# Fitting a minibinder to a surface of small side chains and open backbone

How do you grip a surface that offers few charges to pair with? This site on an HXXEE domain-containing protein from Actinomyces is mostly nonpolar, with helices rich in alanine and leucine beside a loop rich in glycine. A binder must fit closely against small side chains while accommodating the polar backbone they leave exposed.

Target sequence: MSGPARRALSPDQVWALTLGLLAVHQTEEVVYSMEAWLEHVGSTGWPLLDAHIRGPAGIGNPLADVRPSRRLAAVGAQALAAGVLWAYTRRSDRATRVLATGLCLGWSAAFATHIAVSARTRSAMPGLATSLLPGLPGAALTLRAIWA

Starting minibinder, 89 residues: MSRLDRFLDKLIFLIFTLFEDFTFLFFDPDFDDDFEELLDDDDFSDLRDDFDRYRSSPDSDSPFGRFAFYARAILFYLRNPDLVAEYFR

A model of the two together, with the target as the first chain:
Amino acid sequence: MSGPARRALSPDQVWALTLGLLAVHQTEEVVYSMEAWLEHVGSTGWPLLDAHIRGPAGIGNPLADVRPSRRLAAVGAQALAAGVLWAYTRRSDRATRVLATGLCLGWSAAFATHIAVSARTRSAMPGLATSLLPGLPGAALTLRAIWA
Amino acid sequence: MSRLDRFLDKLIFLIFTLFEDFTFLFFDPDFDDDFEELLDDDDFSDLRDDFDRYRSSPDSDSPFGRFAFYARAILFYLRNPDLVAEYFR
């Protein structure tokens, strides 16, 4: 554990850890539709979240859609954006570490919301499994690695 | 609905929008057409006016311009959660 952590991670390694963590989570949401899940549950008890899961474009989350092609397109757009961001920042240690830190912190908040919604509905929301593992522990370990 | 529940609703909506699907807005220009359908209701007239200004400007051809508009739309939803909840009941 101490041997690899003694070396500073390269920008490419930081991006690989950060995006790998997120890709695992987004894959669960491609496999399991949040909209289909909400149809069975009825309501989260939070009306804006309900609208975000089942609503039309502009309010609704395309990654929640019952259609797997729409979920794949949403993740594809995210992957393209991530690739562009990586390409523009990979020459700068500082830009990479700041952005990866922001992503890890923001996605920790997203992982926590999956847990909160699952607890409120007493039902496993799509994305819960990967919010728990690698999820929050993975984000913590990635942050430690970024700033080791 | 309690004040805590209303706050958590807004917070969770914001987190999901920012981190689960936000980058999609940069790369799907057809999204504007789908979004426009929401704005036919009189209760959304202020947002419709902003959308019309955005759509007629160079911002609608720019990923950053589109980001700026949809960020304002998200803020409108956060300020008007009862309108959104009522519209999609």

The binder's long first helix lies across the target's helices, while its later helices meet the target's G55–N61 loop and the patch around L48. Every structure here is predicted, and every binding outcome is computed from those structures rather than measured.

Design 1. When M1W, I12T, D21Y and V84M are introduced into the starting sequence, our first working design, predicted binding is greatly weakened. No reliable pose emerges. Binder I12 had packed against target W46, L49 and T113, so a smaller, polar threonine may be part of the problem.

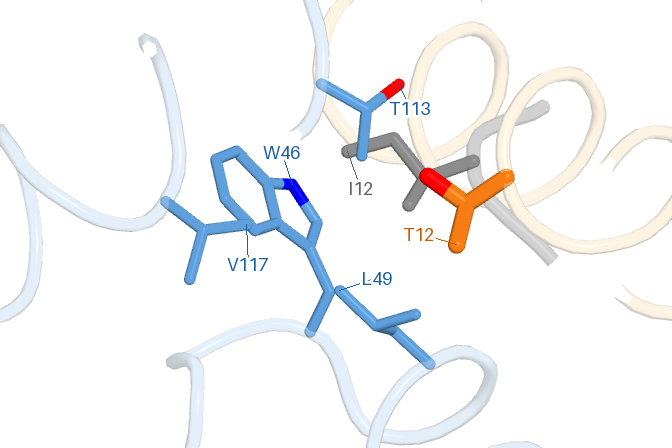
I12T beside target W46, L49 and T113, with the old side chain gray, the new one orange and target residues blue. In every panel, a dashed line is a polar contact in that particular model; the text goes by what most predictions agree on, which may be fewer bonds.

Design 2. With L8I, E20Y, F31N and Y77N in place, predicted binding is stronger. Binder E20 hydrogen-bonded to target H25 but sat near the like-charged E29; Y20 instead packs against target W107 and A110, plausibly trading repulsion for aromatic contact. Binder I8 and N77 keep their predecessors' contacts, while N31 lets go of the target loop. The pose also shifts, so credit is hard to assign. All four substitutions enter the working design.

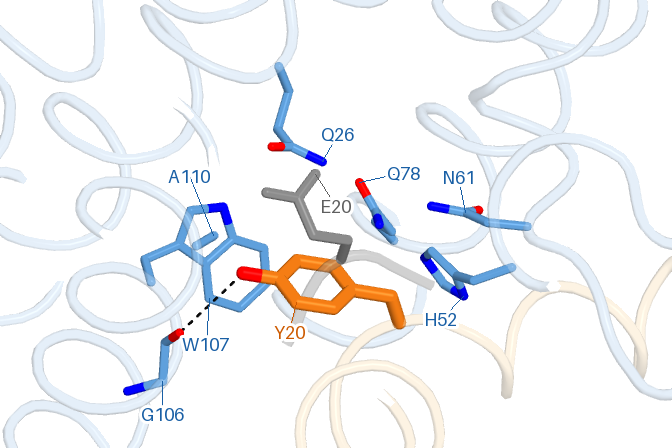
E20Y among target Q78, W107 and A110.

Design 3. The T23K, F27M and D34E mutant has sharply diminished predicted binding. Binder K23 leaves target A74, A77 and Q78 for the loop, and M27 loses the ring's contacts with target P62, R70 and A73. A new hydrogen bond from the lysine to target G60 apparently cannot compensate.

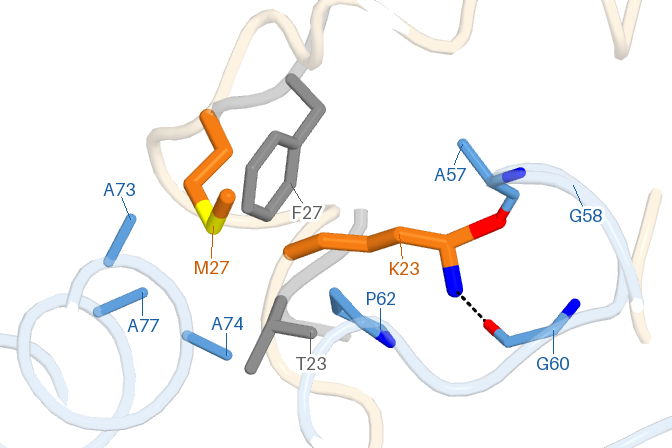
T23K and F27M near target G60, P62, A73 and A74.

Design 4. The variant carrying D9F, F22L, F24L and D34L is expected to bind far less tightly than the working design, and its placement is uncertain. Binder D9 had hydrogen-bonded to the backbone of target L48 and L49. Aspartate suits such exposed amides at the start of a helix, and phenylalanine cannot replace those bonds.

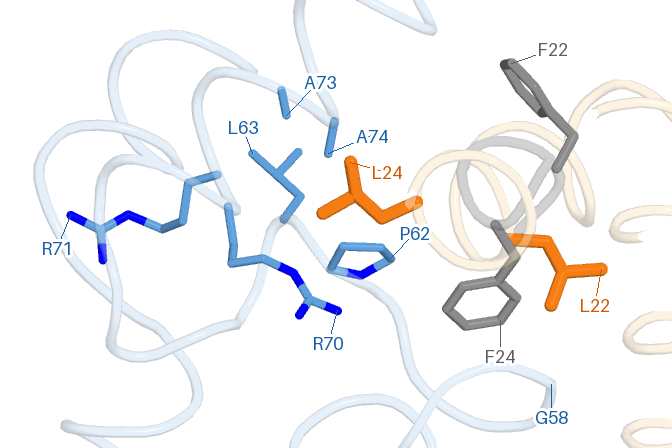
F24L and F22L laid onto the earlier pose, near target G58, P62 and A74.

Design 5. The predicted outcome for F16I, F24N, F27H and Y70W, compared with the working design, is a loss. Binder F16 touched target L49, H52, A110 and T113, whereas I16 reaches only H52. Binder N24 and H27 also cover less of the target, suggesting that the large nonpolar rings supply useful packing.

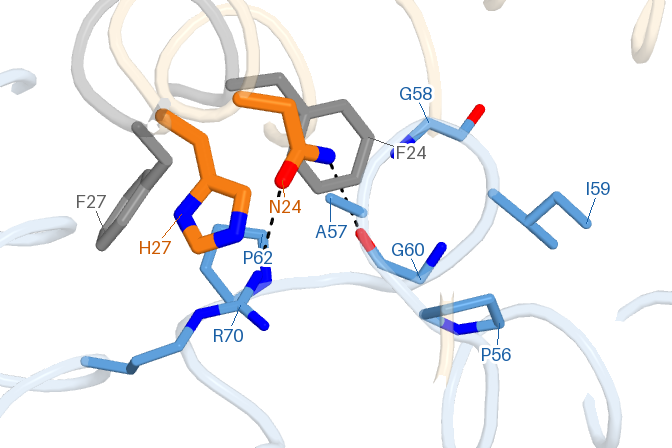
F24N and F27H beside target A57, G60 and P62.

Design 6. When Y20I, D21G and L38P are introduced, modelled binding is severely weakened, with no dependable pose. The substitutions remove the ring against target W107 and the side chain bonded to target H52. Glycine and proline may also destabilize the binder's first two helices.

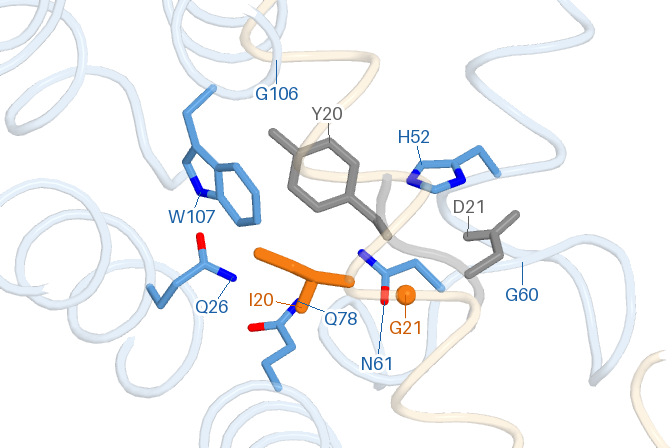
Y20I and D21G laid onto the earlier pose, near target H52 and W107.

Design 7. With F16Y, F22W and D32E in place, predicted binding is much weaker. Binder Y16 keeps most of its packing, but W22 loses target Q78 and A81. In a binder loop, E32 loses a hydrogen bond to target A57 and a salt bridge to R70, suggesting that reach matters as well as charge.

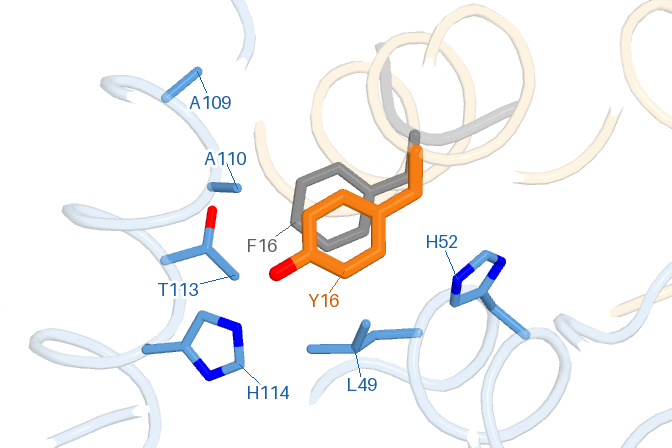
F16Y among target L49, H52, A110 and T113.

Design 8. The D5W, F27V, D32M and V84W mutant shows greatly diminished computed binding and cannot be placed reliably. Likely costs include the two aspartates' salt bridges to target R120 and R70, and the ring that lay against target P62.

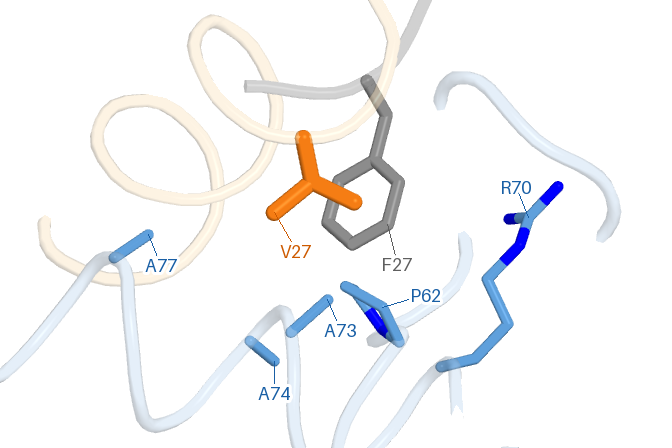
F27V near target P62, R70 and A73.

Design 9. The F13L, F35V and I74R variant is expected to bind far less tightly. Binder R74, in the fourth helix, gains hydrogen bonds to the backbone of target G58 and G60. However, binder N77 loses its own bond to that glycine at 58, and binder T23 loses target A74 and A77. The new bonds may come at the expense of the existing fit.

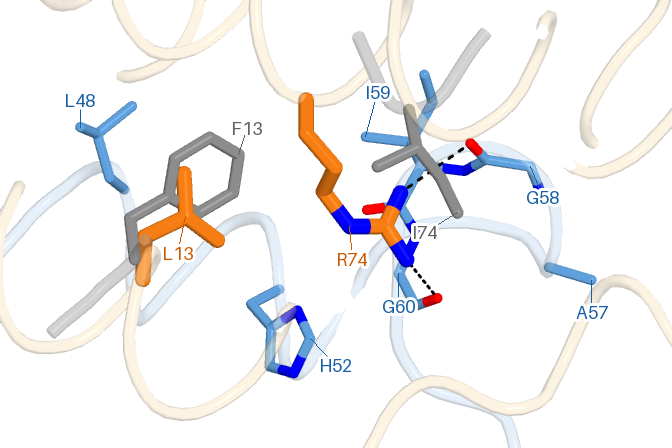
F13L and I74R with target L48, H52, G58 and G60.

Design 10. The computed outcome for L38F, N77F and V84W is a large loss, with no trustworthy pose. All three original binder residues touch target I59, so enlarging them together may overcrowd it. Phenylalanine also lacks the asparagine's ability to hydrogen-bond to target G58.

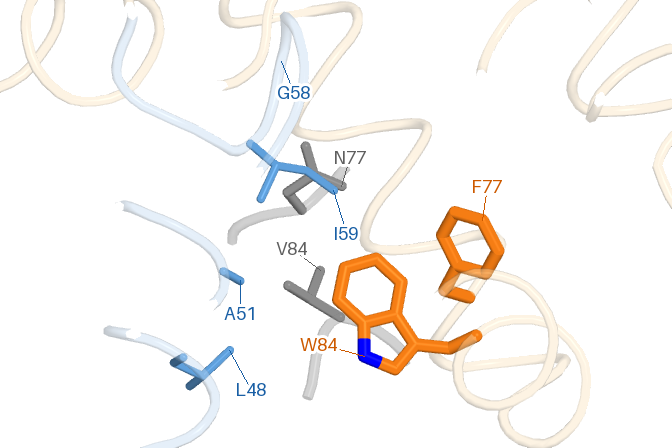
V84W and N77F laid onto the earlier pose, beside target L48, G58 and I59.

Design 11. When D5H, K10Y and F16Y are introduced, predicted binding is essentially unchanged, and the working design stays. Binder H5 trades the salt bridge with target R120 for a backbone hydrogen bond to G45 and packing on W46, while binder Y10 still touches target L48. Since F16Y is tolerated here, its companions are the likelier culprits in design 7.

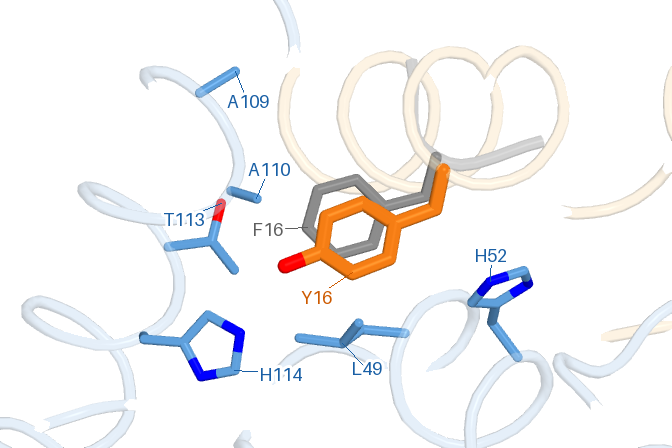
F16Y beside target H52, A110 and T113.

Design 12. With I15F, T17S and F24Y in place, predicted binding is stronger. Binder F15 spans target G106 as well as A109, whose small size leaves room for a ring. Binder Y24 keeps most of its loop packing and adds a hydrogen bond to the backbone of target G60, while binder S17 only grazes target H52. Either aromatic substitution could explain the gain, and all three changes are carried forward.

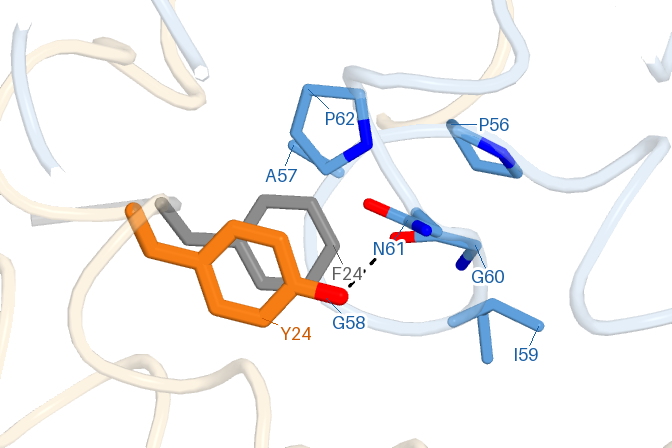
F24Y against target A57, G58, G60 and P62.

Design 13. The D5Y, Y20W, T23Q and D34I mutant has steeply diminished predicted binding and no well-defined pose. The charge paired with target R120 is gone, and larger side chains at binder positions 20 and 23 may fit poorly, but the cause remains unresolved.

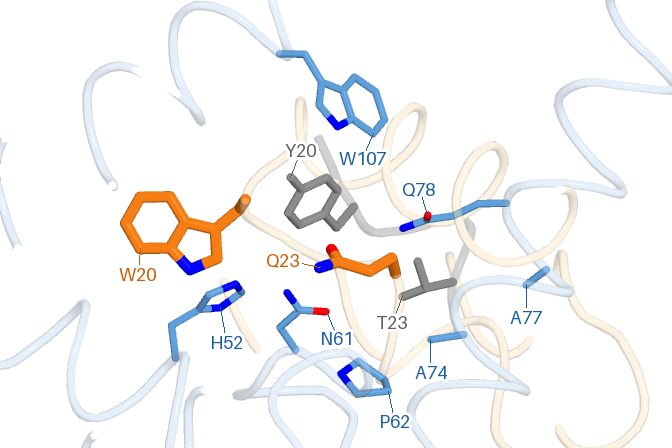
Y20W and T23Q laid onto the earlier pose, near target A74, Q78 and W107.

Design 14. The M1V, I12L, F15I and S17K variant is expected to bind much less tightly. Binder V1 loses target P47 and binder I15 loses target G106. Yet binder L12 keeps its partners and K17 gains a hydrogen bond to target G58, so the contacts hardly explain so large a drop.

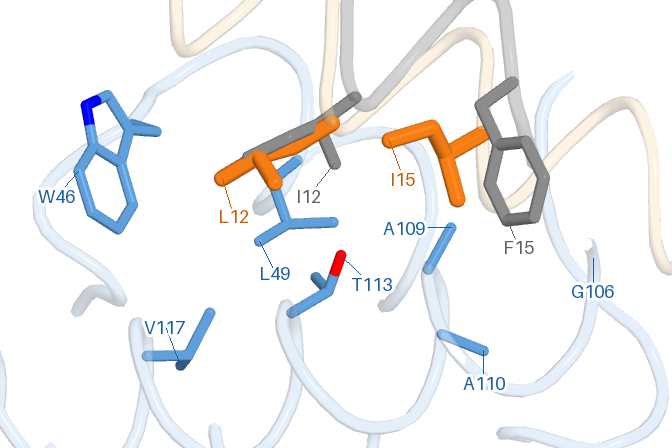
I12L and F15I with target W46, L49, G106 and A109.

Design 15. The predicted outcome for D21A, Y70L and I74P is a heavy loss, leaving the binder's position uncertain. Binder Y70 had rested on target A57 and G58. Shrinking it and putting proline one turn along may disrupt how the fourth helix meets that loop.

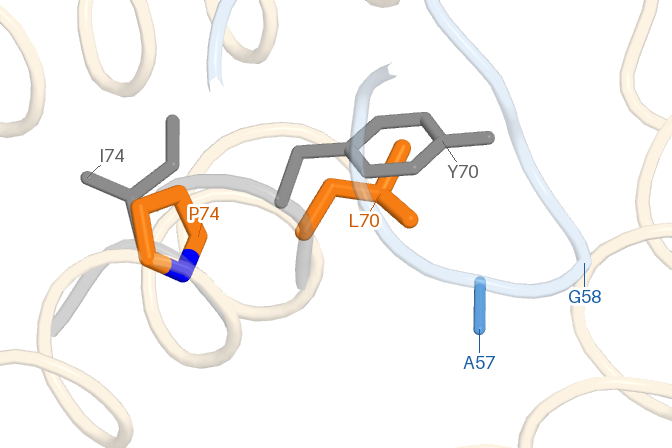
Y70L and I74P beside target A57 and G58.

Design 16. When L39V, S60A and N77V are introduced, computed binding is greatly weakened, and no credible pose results. Of the three, only binder N77 had steady contacts, with target G58 and I59. Losing its hydrogen bond is a plausible cause, though the other substitutions could affect the fold.

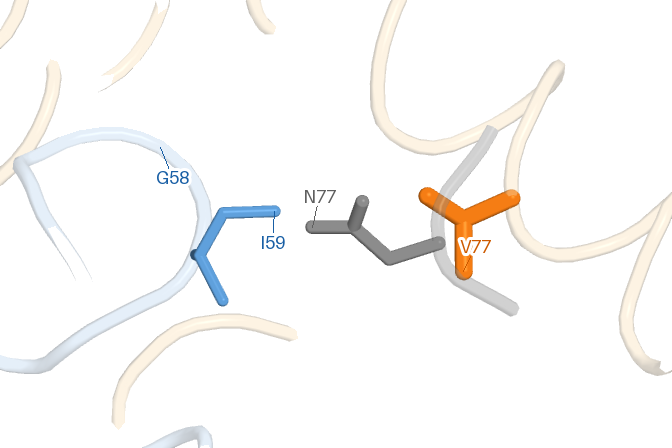
N77V laid onto the earlier pose, beside target G58 and I59.

Design 17. With D9W, F15N, Y24L and A85V in place, predicted binding is far weaker. Binder W9 loses the hydrogen bonds to target L48 and L49, binder N15 merely brushes target G106, and binder L24 leaves the loop. The pose shifts and the salt bridge to target R120 breaks, consistent with several anchors failing together.

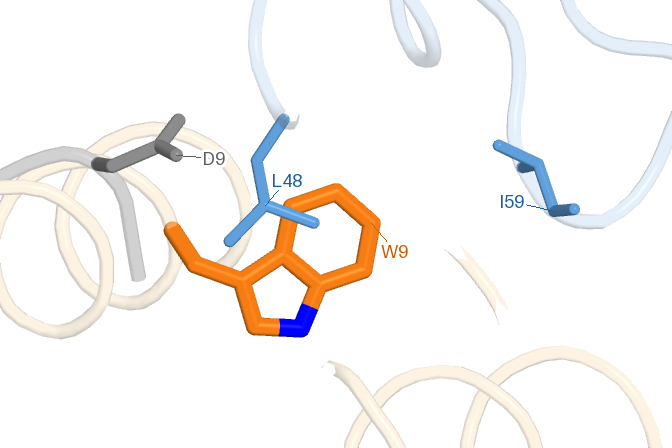
D9W near target L48 and I59, with the old binder laid onto the new pose.

Design 18. The F13L, F16W, T23I and F27Y mutant shows sharply diminished predicted binding. Binder W16 reaches further, to target M34, H114 and M125, and binder Y27 hydrogen-bonds to target R70. Elsewhere, binder N77 loses its bond to target G58, and binder A85 leaves target L48. Extra local contact may be bought with a poorer overall fit.

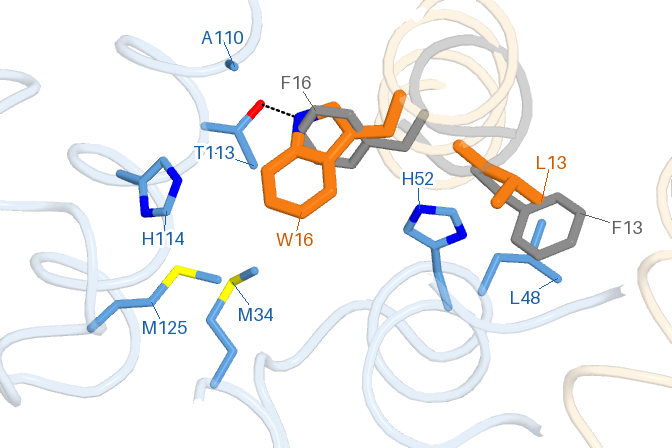
F16W and F13L among target M34, L48, H52 and T113.

The best overall is design 12, which carries L8I, I15F, T17S, E20Y, F24Y, F31N and Y77N. Its interface is modelled with confidence, and it is predicted to bind far better than the start.

Final sequence: MSRLDRFIDKLIFLFFSLFYDFTYLFFDPDNDDDFEELLDDDDFSDLRDDFDRYRSSPDSDSPFGRFAFYARAILFNLRNPDLVAEYFR

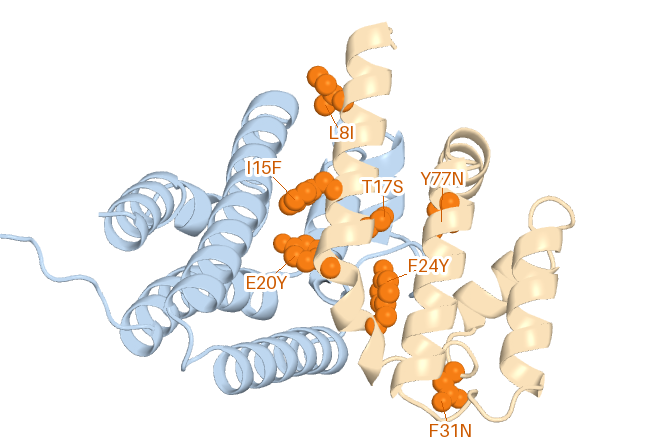
The final complex, with the target pale blue, the binder pale orange and side chains that differ from the start as orange spheres.

What does this target want? The predictions favor a first helix with a broad nonpolar face: binder I12 and F16 against target L49 and T113, binder F15, F19 and Y20 around target G106 and W107, and binder F22, followed by F27 in the next loop, along the target helix spanning R70 to A81. Moderately sized binder L38 and V84 join F88 around target I59.

They also favor polar groups placed against exposed backbone: binder D9 at target L48 and L49, binder Y24 at target G60, binder D32 at target A57, and binder N77 at target G58. The salt bridge from binder D5 appears replaceable when other contacts compensate.

Because the substitutions come in groups, these individual roles are inferences. Still, the predictions argue against an acid near target E29, shrinking the interface rings, crowding target I59, putting proline in contacting helices, or adding contacts at the cost of established hydrogen bonds to the target's backbone.